Substitutions in a minibinder against an RTX toxin-activating lysine-acyltransferase

The target was an RTX toxin-activating lysine-acyltransferase from Rhodobacterales, or possibly one domain of it: MTDQKGTFPTVDAQTFASVMGQAVWLMAMSKDHRELPIKTVEELLSPAILLKQFRLYSQGKQPLAFVIWASVSDEIKARLDSGGKLQELTEWRSGANIVVVECISPLHPADTFIEKFMASAQEAQANA

The starting binder had 65 residues: SEEEEEELRNAMVEIVARKLARQMYHEGDRSPAAIRILESVMRFIYDAFGPEALDRFIRAFRRHQ

Predicted structure:
């Protein structure tokens, strides 16, 4: 029996809270996200933070954008392309297709940060 | 300017405080998840903007309860 079987990398409580607080701060400012119920917000943010599958863009101490990503199978990618959602934690690492699940960018166009993230992720994938 | 940045920050603190207070006390979502989110936001405000900003958040949160 291993403590990590079926579980995710350990994220200490202070790190989890710090990232969660910044992401929620950005969501509250975002017209696309400010009306989401807290349950929906937690279901979106918690997997990303636990898996460390996010990118936080900041200027100084001011967060600017929060990008959530997953590495998914062809089947899951097709579901997301059709407007569906990730349903299980295991789907977040189900394959090799890098996808942006959500981008929270209240002060700048989301595409700016999505494009920046995808370029960096594709570069990292090509070099692996 | 620094004055404009402070005004924006104070406005953002008020907006976030109002949103969380509304969801927790007017819509009744005081679940463990809601409490964790509130605590996480308070921690962020303190770490990023200091104790005066956190005090403003707490006062606004209470005002909107």
């Amino acid at each position: 029996m291993t403590d990590q079987k079926g579980t995710f990398p350990t994220v200490d409580a202070q790190t989890f809270a710090s990232v969660m607080g910044q992401a929620v701060w950005l969501m509250a400012m975002s017209k696309d996200h400010r009306e989401l119920p807290i349950k929906t917000v937690e279901e979106l943010l918690s997997p990303a933070i636990l898996l460390k599958q996010f990118r936080l863009y900041s200027q100084g101490k001011q967060p600017l954008a929060f990008v959530i990503w997953a590495s998914v199978s062809d089947e899951i990618k097709a579901r997301l392309d059709s407007g569906g959602k990730l349903q299980e934690l295991t789907e977040w690492r189900s394959g090799a297709n890098i996808v942006v699940v959500e981008c929270i960018s209240p002060l700048h166009p989301a595409d700016t940060f999505i494009e920046k993230f995808m370029a960096s992720a594709q570069e990292a994938q090509a070099n692996a | 300017s620094e004055e404009e940045e402070e005004e924006l920050r104070n406005a953002m603190v008020e907006i976030v405080a109002r949103k969380l207070a509304r969801q927790m006390y007017h819509e009744g979502d005081r679940s463990p998840a809601a409490i964790r989110i509130l605590e996480s936001v308070m921690r962020f405000i303190y770490d990023a903007f200091g104790p005066e900003a956190l005090d403003r958040f707490i006062r606004a949160f209470r005002r909107h309860q």

The site was largely helical. Target Met20, Val24, Trp25, Ala28 and Met29 formed a nonpolar surface, followed by a loop from Arg34 to Pro37 and a helix bearing Ile38 and Glu42. The binder met this site with its first two helices. All structures and binding effects described here were computed, not measured. Each design was made from, and compared with, the best so far, called the parent sequence.

Design 1 carried Ala34→Ile and Phe44→Leu. Computationally, it bound far less favorably than the parent sequence. In the binder's second helix, Ala34 had rested against target Ile38, and Phe44 against target Gly21, Gln22, Trp25 and Pro63. No reliable bound structure emerged, so crowding by isoleucine could not be distinguished from loss of the aromatic ring.

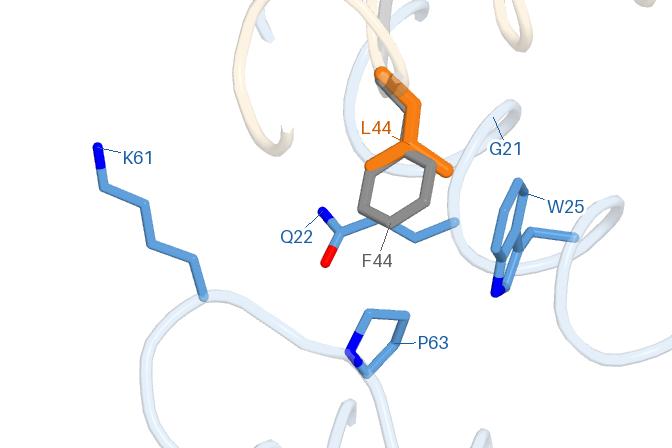
Phe44→Leu, with the old side chain in gray, the new in orange, and target Gly21, Gln22, Trp25 and Pro63 in blue. Here and below, any dashes link polar atoms that lie close in one sampled model; the discussion ignores those that don't recur across predictions.

With Arg36→Asn and Ser40→Thr, the affinity of design 2 was expected to hold about steady. Asparagine gave up the second helix's salt bridge to target Glu42, while threonine kept serine's packing against target Ala17 and Met20. New contacts elsewhere, with target Arg34 and Ile38, may have compensated. The parent sequence was retained.

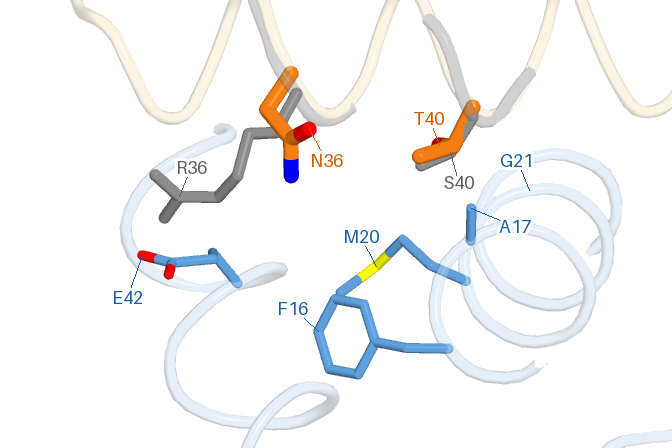
Arg36→Asn and Ser40→Thr with target Ala17, Met20 and Glu42.

In design 3, Phe44→Ile alone sharply lowered predicted affinity. The binder could no longer be placed with confidence. A flat ring probably fitted over target Gly21 and beside Trp25 in a way that a smaller, branched side chain could not.

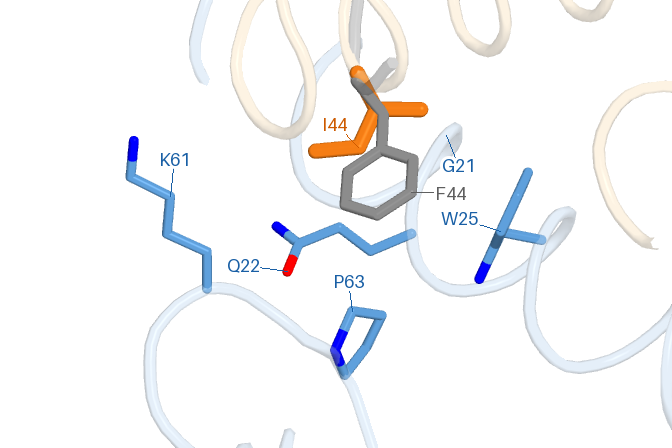
Phe44→Ile with target Gly21, Gln22, Trp25 and Pro63.

Design 4, carrying Val13→Tyr and Ile45→Met, was computed to bind less favorably than the parent sequence. The original residues, one from each helix, had both touched target Trp25. Bulkier or more flexible replacements may have disturbed that fit, but the modelled complex was too uncertain to show how.

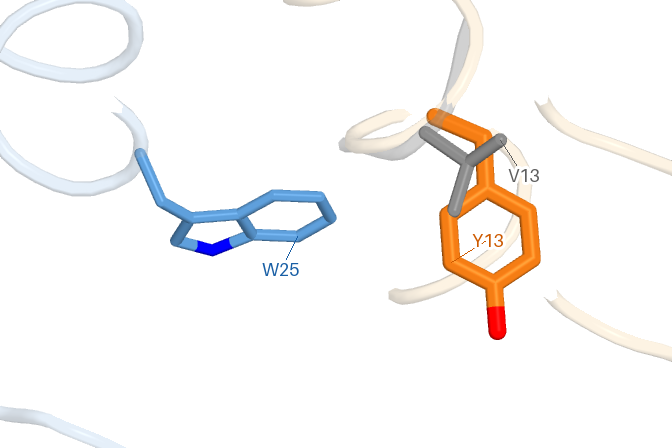
Val13→Tyr beside target Trp25.

With Arg43→Gln and Asp47→Glu, the affinity of design 5 was expected to rise. In the second helix, Arg43 had lain against target Gln14, whereas glutamine formed a hydrogen bond to that residue's backbone. Binder Glu47 grazed target Lys61, as aspartate had, and also Ser18. The hydrogen bond offered a plausible explanation, although neither substitution was tested alone. Both entered the parent sequence.

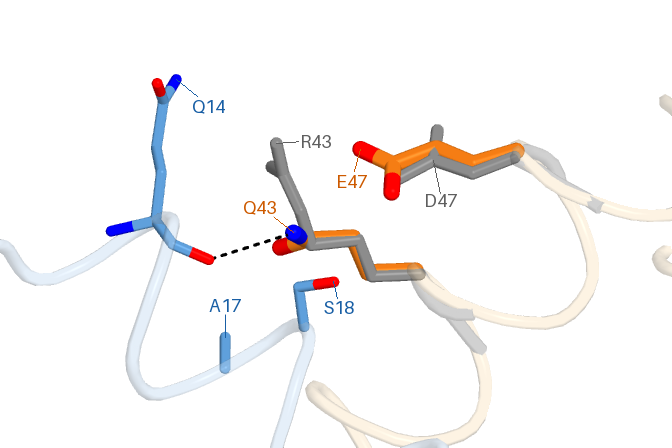
Arg43→Gln and Asp47→Glu with target Gln14, Ala17 and Ser18.

In design 6, Phe44→Ala greatly reduced predicted affinity. No dependable binding arrangement was found. A methyl group presumably left empty most of the space that the ring had filled between target Trp25 and Pro63.

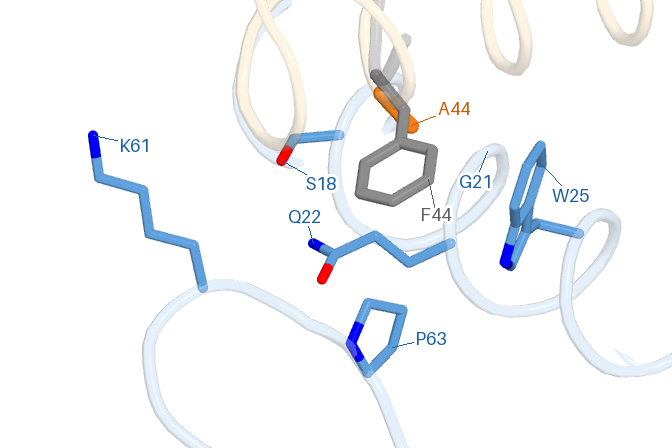
Phe44→Ala with target Gly21, Gln22, Trp25 and Pro63.

Design 7 combined Lys19→His and Phe44→Tyr and, computationally, bound far less favorably than the parent sequence. Lys19, in the binder's first helix, had leaned on target Ala28, and the new contacts could not be established. Tyrosine preserved the ring at position 44 but added a hydroxyl that may have been hard to bury. The histidine could also have been responsible.

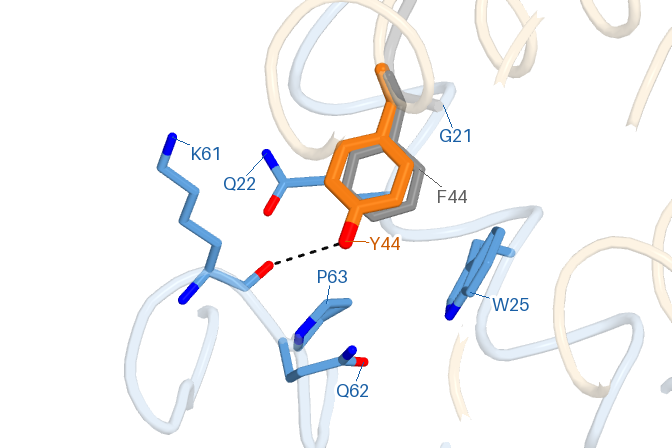
Phe44→Tyr with target Gly21, Gln22, Trp25 and Pro63.

With Val16→Ile and Leu20→Met in the first helix, the affinity of design 8 was expected to fall. Isoleucine kept valine's contacts with target Trp25 and Ala28, while methionine lost leucine's glancing contact with Ile38. Binder Gln23 shifted its hydrogen bond from the backbone of target Leu36 to that of Ile38, and the polar links to target Glu42 and Gln14 disappeared. The new side chains may have nudged the helices out of position.

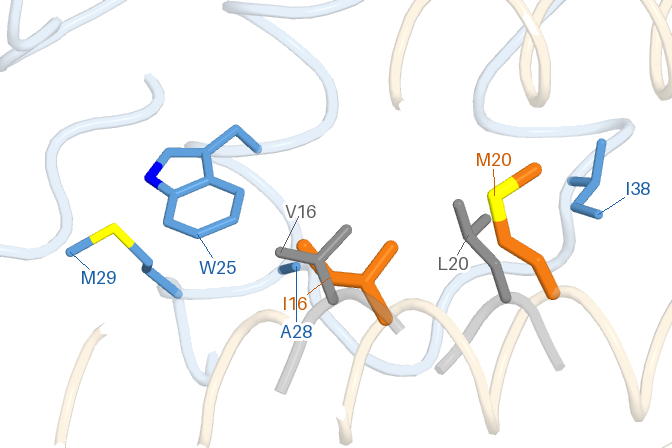
Val16→Ile and Leu20→Met with target Trp25, Ala28 and Ile38.

In design 9, Glu47→Lys and Phe49→Glu lowered predicted affinity by a wide margin. Binder Glu47 had only brushed the target, whereas Phe49 had lain against target Trp25. Placing a charge beside that tryptophan seemed the likelier cause, but the substitutions came together and gave no trustworthy structure.

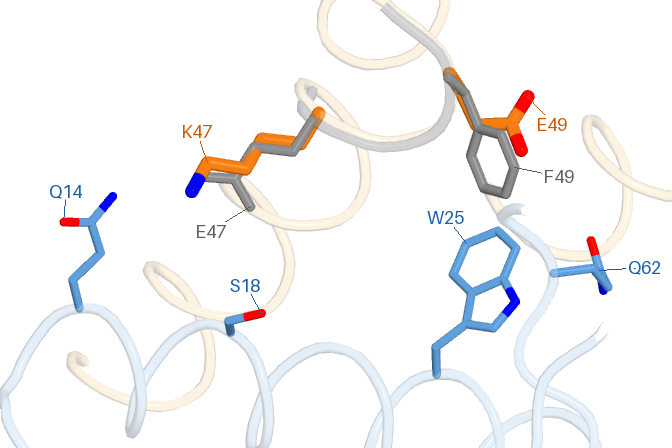
Glu47→Lys and Phe49→Glu with target Ser18, Trp25 and Gln62.

Design 10, carrying Lys19→Met, was computed to bind far more favorably than the parent sequence. Methionine kept the contact with target Ala28 and also packed against Arg34. Nearby, binder Ile15 reached target Ala28, binder Arg22 formed a salt bridge with target Glu35, and binder Gln23 met target Pro37, although the hydrogen bond to target Gln14 was lost. Removing a positive charge beside an arginine, while keeping a long nonpolar chain, probably let the first helix settle against the loop. This became the parent sequence.

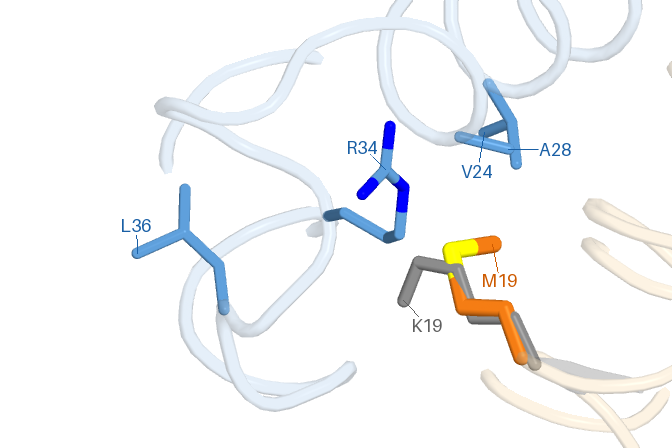
Lys19→Met with target Val24, Ala28, Arg34 and Leu36.

With Ile15→Thr and Val41→Ile, design 11 was expected to lose affinity. The smaller, more polar threonine still touched target Met29 but no longer Ala28. At binder position 41, isoleucine added target Gly21 and Trp25 to valine's contact with Val24. Either the lost nonpolar packing outweighed this gain, or the extra bulk may itself have been unfavorable.

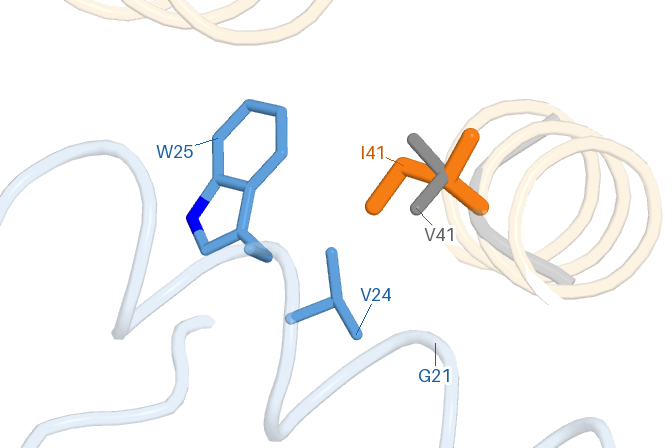
Val41→Ile with target Gly21, Val24 and Trp25.

In design 12, Gln23→His and Ile45→Met lowered predicted affinity. Binder Gln23 had hydrogen-bonded to the backbone of target Leu36 and Ile38. Histidine kept the bond to Leu36 but lost that to Ile38, along with the packing against Pro37, while methionine still touched target Trp25. Despite hydrogen bonds gained elsewhere, a rigid ring may have matched the loop less well than a flexible amide. A cost from methionine could not be excluded.

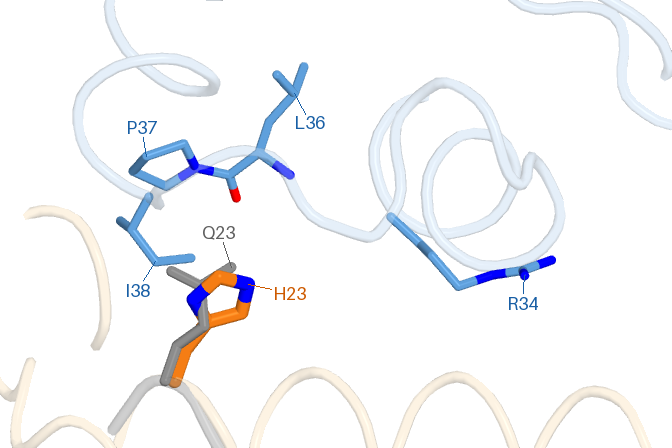
Gln23→His with target Leu36, Pro37 and Ile38.

Design 13 carried Ile37→Tyr and Glu47→Phe. Computationally, it bound far less favorably than the parent sequence. Tyrosine retained isoleucine's contacts with target Met20 and Val24 and extended to target Ile38, Val41 and Glu42, adding backbone hydrogen bonds. Binder Val41, however, lost target Val24, and the phenylalanine scarcely reached target Lys61. The tyrosine may have propped the second helix away, though the contacts did not clearly explain so large a loss.

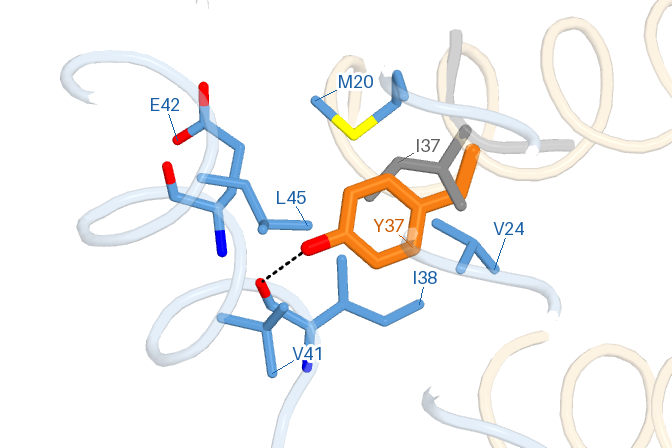
Ile37→Tyr with target Met20, Val24, Ile38, Val41 and Glu42.

With Arg22→Met and Ser40→Phe, the affinity of design 14 was expected to fall. Methionine could not sustain the salt bridge to target Glu35. Phenylalanine added a contact with target Phe16, but binder Ile37 lost target Met20, and binder Ile15 lost target Ala28. The missing charge and the added bulk were both plausible causes.

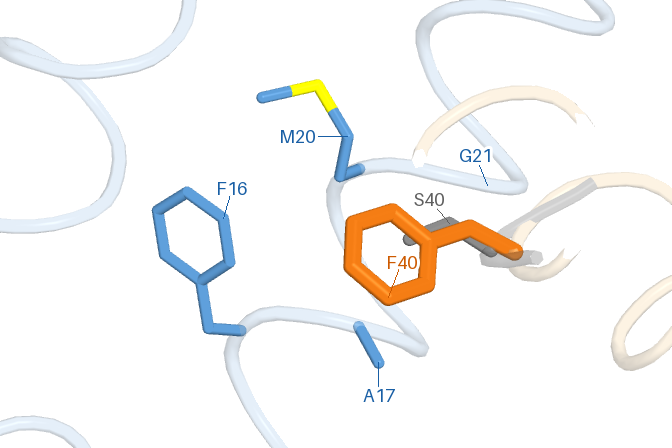
Ser40→Phe with target Phe16, Ala17 and Met20.

In design 15, Ser40→Asn left predicted affinity essentially unchanged. Asparagine lay against target Ala17 and Met20 as serine had, suggesting some latitude for small polar residues. Binder Ile15 lost target Ala28 at no evident cost. The substitution was not carried forward.

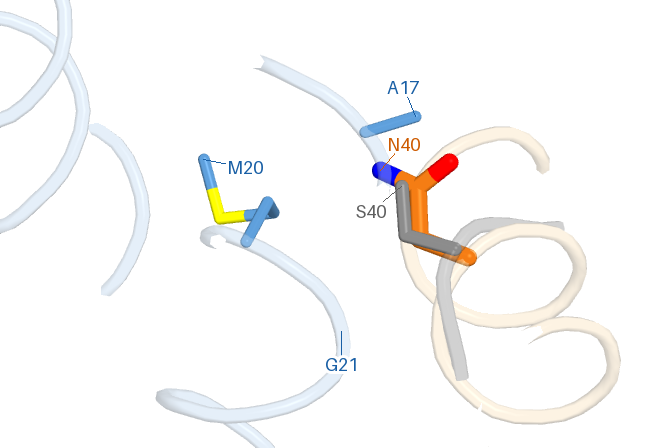
Ser40→Asn with target Ala17, Met20 and Gly21.

Design 16, carrying Met12→Gln and Val16→Ala in the first helix, was computed to bind more favorably than the parent sequence. Glutamine preserved methionine's contacts with target Trp25 and Met29, while alanine kept Trp25 and released Ala28. Binder Ile15 moved from target Ala28 to Arg34, whose backbone gained a hydrogen bond from binder Arg22. A smaller residue at position 16 may have eased the helix toward the loop, but its effect was not isolated. Both substitutions were kept.

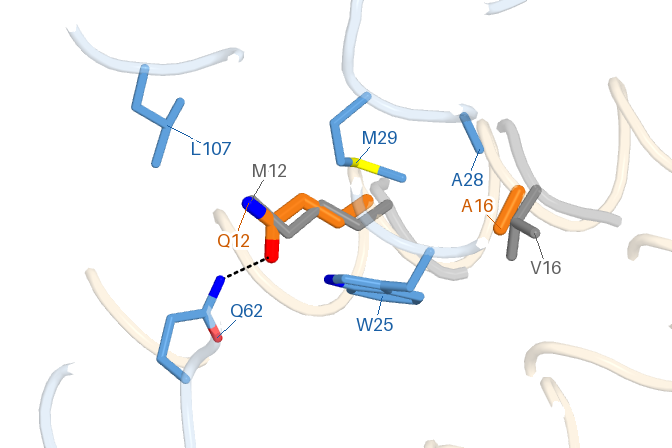
Met12→Gln and Val16→Ala with target Trp25, Ala28 and Met29.

Design 16 was the best overall, with a confidently modelled interface and far better predicted binding than the starting binder. It combined Met12→Gln, Val16→Ala, Lys19→Met, Arg43→Gln and Asp47→Glu: SEEEEEELRNAQVEIAARMLARQMYHEGDRSPAAIRILESVMQFIYEAFGPEALDRFIRAFRRHQ

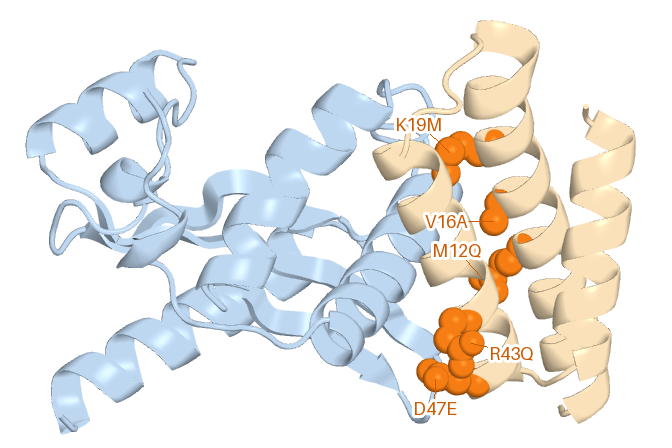
The final complex, with the target in pale blue, the binder in pale orange and the side chains that differ from the start as orange spheres.

The predictions favored a binder that surrounded target Trp25 with nonpolar residues at positions 13, 44, 45 and 49, and covered target Val24 with the compact Ile37 and Val41. Phenylalanine at 44 was the clearest requirement, since every design replacing it fared far worse. Beside the target loop they favored uncharged methionine over lysine at 19, accompanied by binder Arg22 for target Glu35 and binder Gln23 for the loop backbone. Binder Gln12 with Ala16, and Gln43 with Glu47, were favored as pairs, and position 40 tolerated small polar side chains. On the less certain evidence of paired substitutions, the predictions argued against added bulk at 13, 16, 37, 40 or 41, methionine at 45, and a negative charge at 49.